Client: My nanobody covers a largely acidic surface of strands and loops on a (2Fe-2S)-binding protein from Nitrososphaerota.

The target is: MTVEGAFANVNDMEPDSSIVFPYPRTGDAEKDAEPFRRYQLIRLASDAGGDANDVSSLRIYSMVCVHLWCLWDYIEGREIEVDGEKLTGNIECPCHGSNYDPRTGQAHKGPAMLQSKPNDALPTLPVEVDEKGDVWVLPPDTALDKNGVVGMGRYVEL

The starting binder is: QVQLVESGGGLVQAGGSLRLSCAASGRTSNVNRMGWFRQAQGKEREFVATIRWSNGITYYTNSVKGRFTISRDDATNTVYLQMNSLKPEDTAIYYCAAKEEIRDERGFVRRLFAYWGQGTQVTVSS

What holds them together?

Consultant: Every structure and binding effect here is computed, not measured. Numbering runs sequentially along each chain, without an antibody scheme. Binder R33, R52, K99 and R111 form salt bridges across target E14, D16, D73 and E76. Each design edits the best binder so far, the parent sequence.

Client: Does R52->K + F113->H favour binding? In CDR2, R52 pairs with target D16 and E76; in CDR3, F113 rests on target E14.

Consultant: It strongly disfavours predicted binding. No reliable complex emerges, so contacts cannot show which edit is responsible.

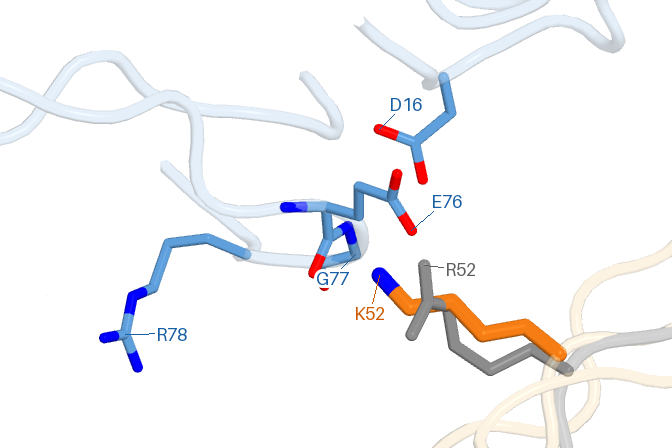
R52->K overlaid on the earlier pose near target D16 and E76, with the old side chain gray, the new orange and target residues blue. These views use one predicted model apiece and draw its polar contacts as dashes; some don't hold up in repeat predictions, and the text doesn't count them.

Client: Is N55->M + V109->T deleterious? N55 in CDR2 has no stable contact, and V109 in CDR3 touches target D73.

Consultant: Yes, severely, in the prediction. The binder's placement becomes uncertain, and the modest contact at stake does not explain why.

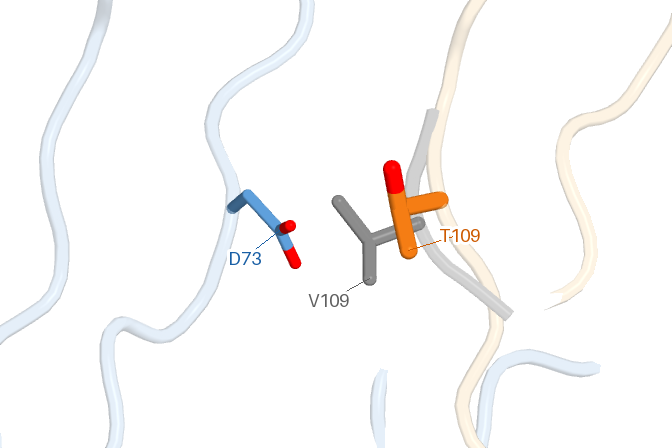
V109->T beside target D73.

Client: Assess whether R33->F + R52->T damages binding. Both arginines pair with target D16 and E76; R33, in CDR1, also holds target E14 and the backbone of P15 and D16.

Consultant: It does; predicted binding suffers greatly. No dependable pose remains, plausibly because the acidic patch loses charged partners and hydrogen bond donors.

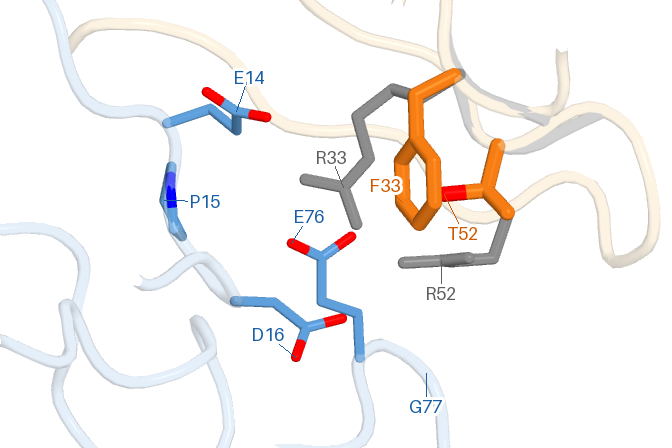
R33->F + R52->T overlaid on the earlier pose near target E14, D16 and E76.

Client: What does Y59->F + F108->W do to affinity? Y59 in CDR2 touches target P15 and S46 and hydrogen-bonds to D16; F108 in CDR3 meets target R38 and M63.

Consultant: It lowers predicted affinity sharply, leaving no trustworthy pose. The missing hydroxyl or the bulkier ring could be responsible.

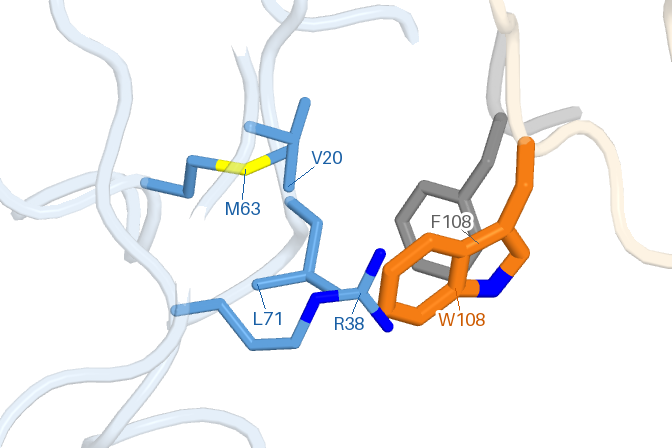
F108->W overlaid on the earlier pose near target R38 and M63.

Client: Does R52->E + Y59->L favour binding? It replaces the arginine pairing with target D16 and E76 and the tyrosine bonded to D16.

Consultant: It neither favours nor disfavours predicted binding. Binder E52 has no steady partner, L59 touches target E14, and binder W116 reaches target D12. These contacts hardly explain why charge reversal is tolerated. The starting binder remains the parent sequence.

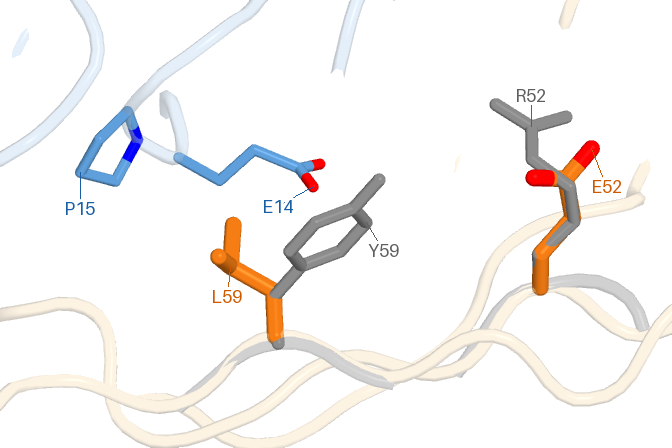
R52->E + Y59->L near target E14 and P15, with the old binder overlaid on the new pose.

Client: Is N30->S + R110->Q deleterious? Neither N30 in CDR1 nor R110 in CDR3 steadily contacts the target.

Consultant: No; it is predicted to be highly advantageous, and both edits enter the parent sequence. Binder Q110 lies against target V20 and hydrogen-bonds to its backbone, while binder E46 and R106 reach target N11 and P22, respectively. Binder S30 stays unengaged, so the glutamine's amide is the likelier cause, though no design isolates it.

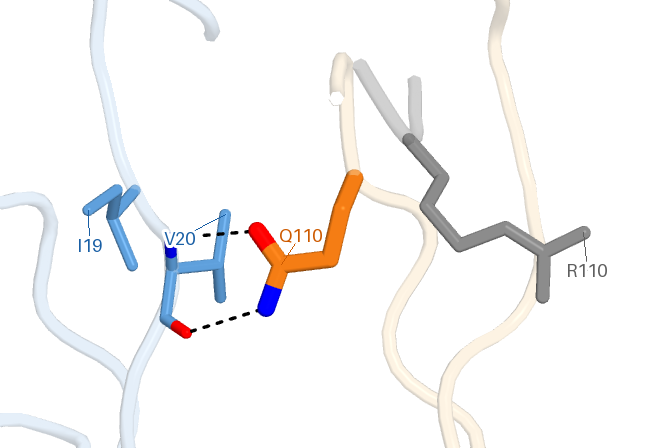
R110->Q beside target I19 and V20.

Client: Does T50->K + R106->W damage binding? T50 in CDR2 touches target E14; R106 in CDR3 touches target P22, near the like-charged R25.

Consultant: It does; modelled binding suffers. Binder K50 pairs with target E14 and E76, and W106 spreads over target P22, R25, A29, D32 and A33. However, the pose shifts and binder R33 loses its bridges to target E14 and D16, suggesting that the lysine competes with it.

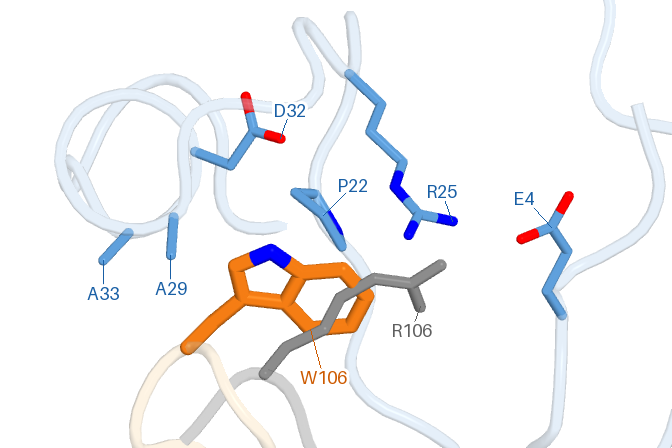
R106->W among target P22, R25, A29, D32 and A33.

Client: What does R52->F + R106->Y do to affinity? R52 currently pairs with target D16 and touches E76; R106 still sits by target P22 and R25.

Consultant: It raises predicted affinity, and this design becomes the parent sequence. Binder F52 covers target E76 and G77, while Y106 meets target P22 and helical A29, D32 and A33. Binder N55 and I57 also engage target G77 and E79, respectively. Broader packing may outweigh the lost salt bridges, but neither edit earns the credit alone.

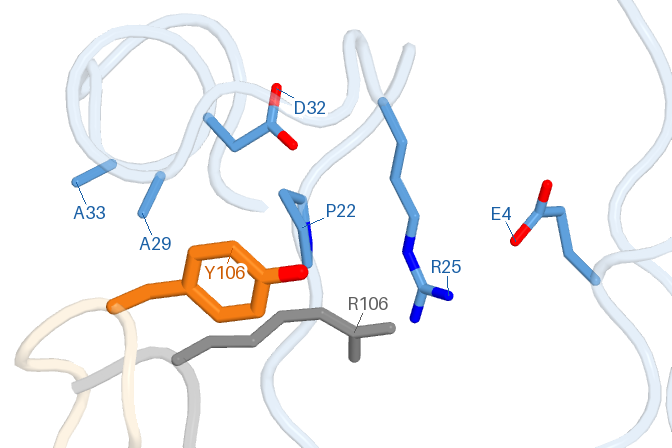
R106->Y among target P22, A29, D32 and A33.

Client: Comment on whether Y59->I + R111->Y favours binding. Y59 spans target P15, D16, A45 and S46; R111 in CDR3 pairs with target D73 and bonds to the Y74 backbone.

Consultant: It heavily disfavours computed binding. Binder I59 only grazes target P15 and D16, and Y111 only brushes target S18. Losing polar anchors at both sites probably hurts.

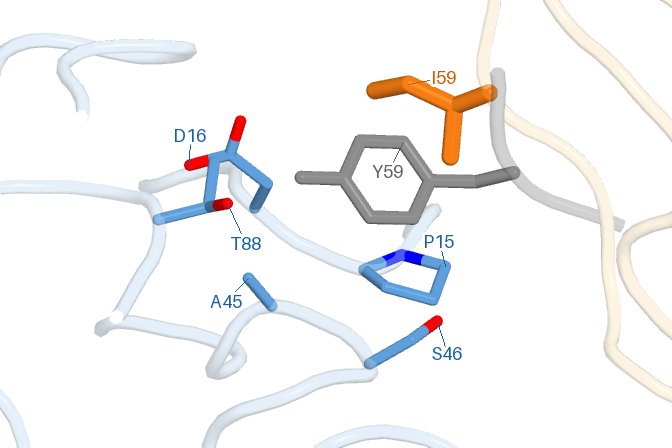
Y59->I near target P15, D16, A45 and S46.

Client: Is F52->W + D104->N deleterious? F52 covers target E76 and G77; D104 in CDR3 skims target V20.

Consultant: Yes, it is predicted to be. Both replacements keep those contacts, but binder N55 and I57 release target G77 and E79, although salt bridges return elsewhere. The larger ring may unsettle CDR2.

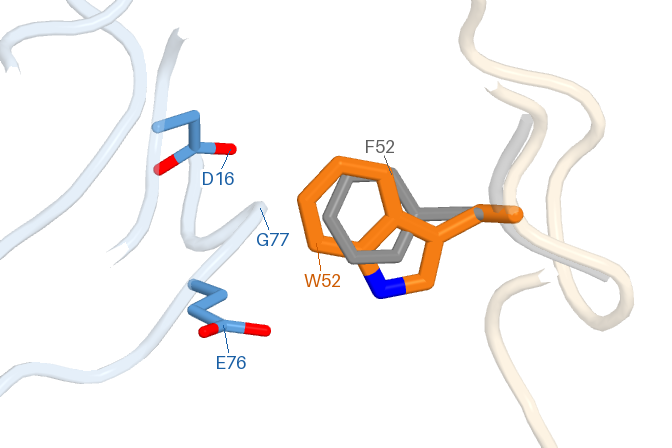
F52->W beside target D16, E76 and G77.

Client: Assess whether Y106->R + F108->Y damages binding. Y106 meets target P22 and the helix; F108 now nestles among target V20, F21, P22, A33 and R38.

Consultant: It doesn't; predicted binding is stable, and the parent sequence stays. Binder R106 just reaches target A33, and Y108 moves to target L71. The contacts leave unexplained why losing so much packing costs so little.

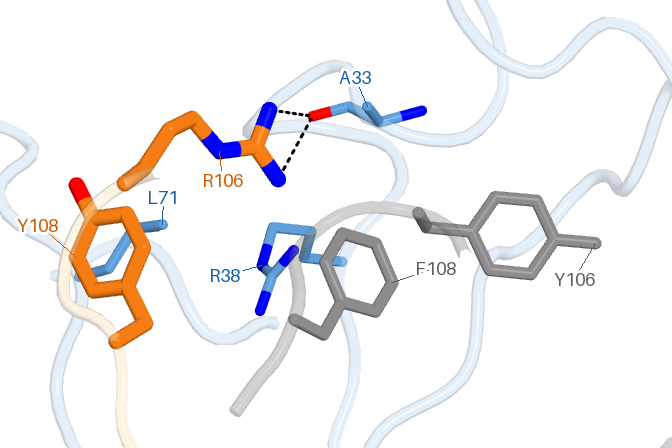
Y106->R + F108->Y near target A33, R38 and L71, with the old binder overlaid on the new pose.

Client: What does Y59->Q + F108->I do to affinity? It replaces the rings facing target D16 and the target patch around V20.

Consultant: Nothing meaningful; expected affinity holds steady, and neither edit is kept. Binder Q59 retains much of the tyrosine's packing and bonds to the target S46 backbone, perhaps compensating, while I108 keeps only target V20.

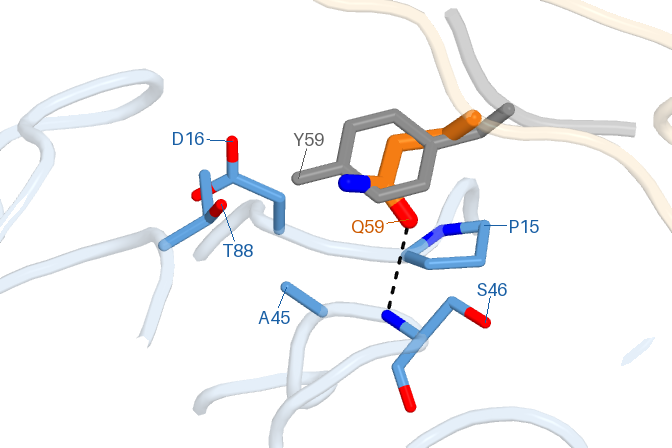
Y59->Q near target P15, D16, A45 and S46.

Client: Does D104->S + Y106->D favour binding? D104 skims target V20, and Y106 lies against target P22 and the helix.

Consultant: The prediction leans neither way, so the parent sequence stands. Binder S104 has no lasting contact, while D106 forms a salt bridge with target R38, which may offset lost aromatic packing.

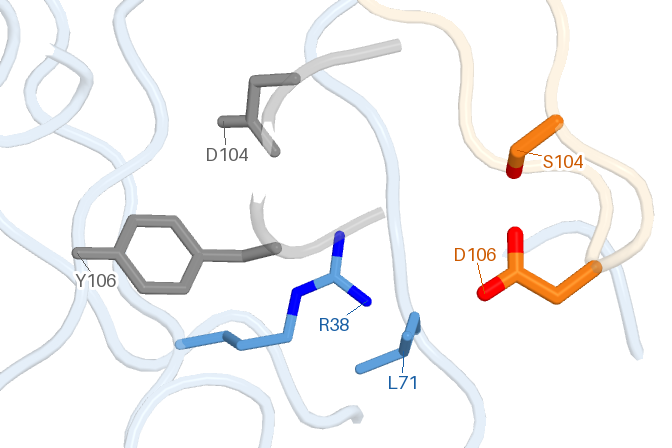
D104->S + Y106->D near target R38 and L71, with the old binder overlaid on the new pose.

Client: Is N55->Y + Y59->F deleterious? N55 hydrogen-bonds to the target G77 backbone, and Y59 to target D16.

Consultant: Yes, the predicted loss is large. Binder Y55 finds no steady partner; F59 keeps its packing and adds target T88, but lacks the hydroxyl. The missing hydrogen bonds are a plausible cause.

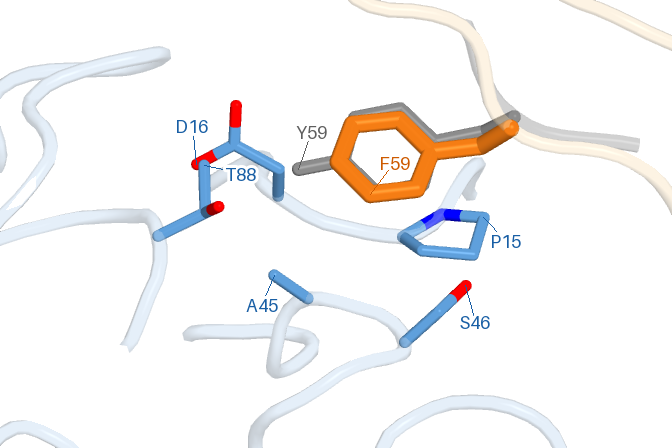
Y59->F near target P15, D16, S46 and T88.

Client: Does T50->Y + Q110->F damage binding? T50 touches target E14, and Q110 bonds to the target V20 backbone.

Consultant: It does; computed binding suffers badly, with no credible complex. Tyrosine may crowd target E14, and phenylalanine's side chain cannot supply an amide's hydrogen bond.

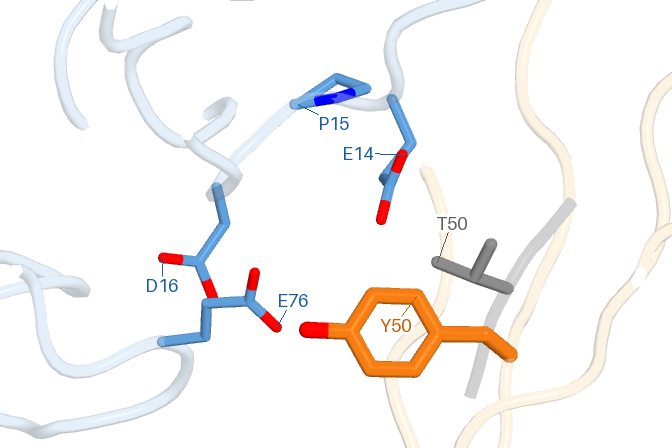
T50->Y near target E14, P15, D16 and E76.

Client: What does K99->Y + D104->G do to affinity? K99 in CDR3 bridges target E14 and E76; D104 lightly touches target V20.

Consultant: It lowers predicted affinity greatly. Neither replacement holds a contact, the pose shifts, and binder Y106 leaves target P22 and D32. Losing lysine's charge is the likely problem, though glycine may also loosen the loop.

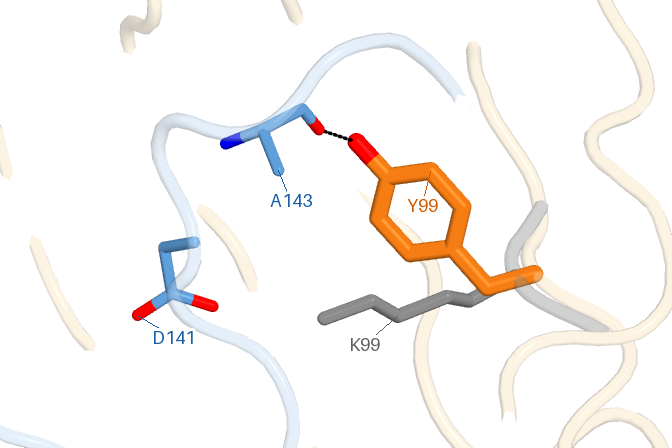
K99->Y with target D141 and A143, the old binder overlaid on the new pose.

Client: Does F52->W + Y59->W favour binding? F52 covers target E76 and G77; Y59 bonds to target D16 and touches P15, A45 and S46.

Consultant: It strongly disfavours modelled binding. Binder W52 keeps its partners, and W59 adds target D47 and T88 but loses the hydrogen bond. Since F52->W cost less alongside D104->N, the bulk or altered bonding of W59 may add harm.

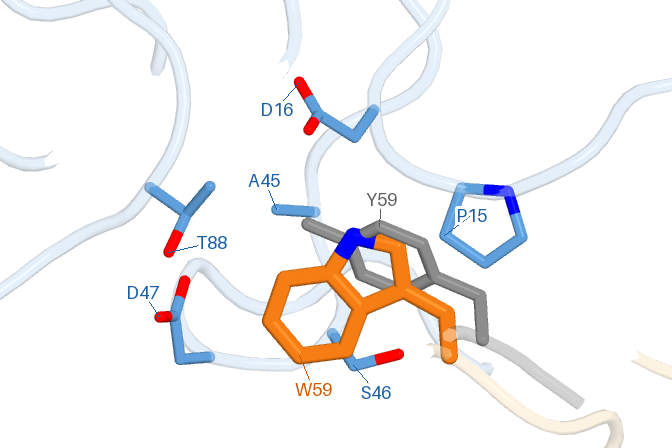
Y59->W near target P15, D16, D47 and T88.

Client: Is F52->K + I57->L deleterious? F52 rests on target E76 and G77, and I57, also in CDR2, on target E79.

Consultant: Yes, predicted binding weakens. Binder K52 bonds to the target E76 backbone without forming a salt bridge, and L57 only grazes target D16, G77 and T88. Binder R33 loses its bonds to the target backbone, so poorer fit probably outweighs salt bridges regained elsewhere.

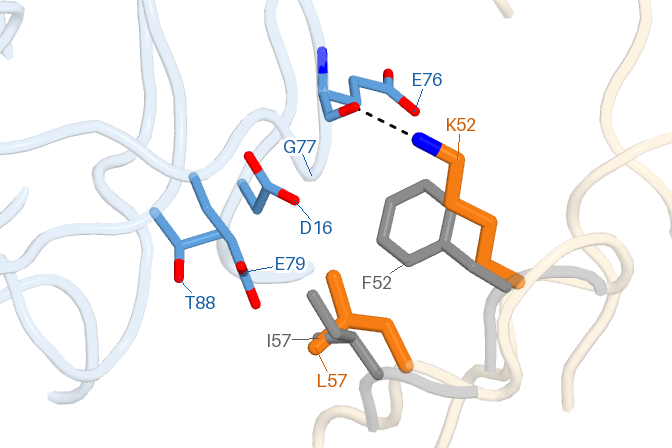
F52->K + I57->L near target D16, E76, G77 and E79.

Client: Which design is best overall?

Consultant: The one carrying N30->S + R52->F + R106->Y + R110->Q, predicted to bind far better than the start, with a confidently modelled interface.

Its sequence is: QVQLVESGGGLVQAGGSLRLSCAASGRTSSVNRMGWFRQAQGKEREFVATIFWSNGITYYTNSVKGRFTISRDDATNTVYLQMNSLKPEDTAIYYCAAKEEIRDEYGFVQRLFAYWGQGTQVTVSS

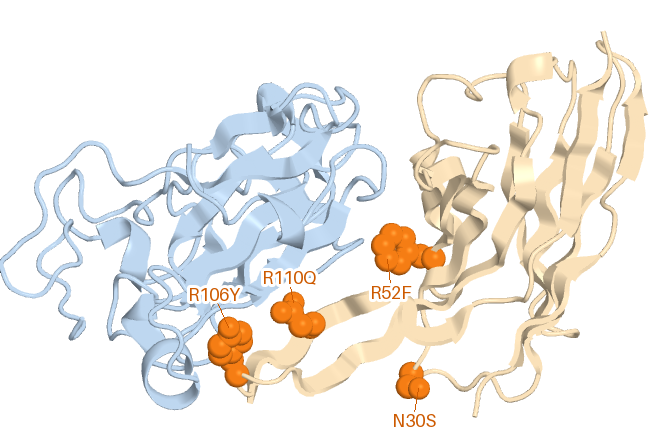
The final complex, with the target pale blue, the binder pale orange and side chains changed from the start as orange spheres.

Client: What does this target want from a binder?

Consultant: The predictions favour positive side chains at binder R33 and K99, facing target E14 and E76, and at binder R111, facing target D73. Around them, they favour hydrogen bonders: binder Q110 to the target V20 backbone, N55 to the target G77 backbone, and Y59 to target D16. The binder's framework adds F47 along target N11 to P15 and K65 against target D51.

Binder F52 and Y106 are favoured together for packing, although 106 and 108 tolerate quite different side chains. Binder position 59 accepts glutamine or leucine in particular pairings, while designs with phenylalanine, isoleucine or tryptophan there fare poorly.

Because the edits come in pairs, single-position lessons are inferences. Still, the predictions argue against enlarging binder T50, putting tryptophan or lysine at 52, or trading the charges at 33, 99 and 111 for aromatic rings.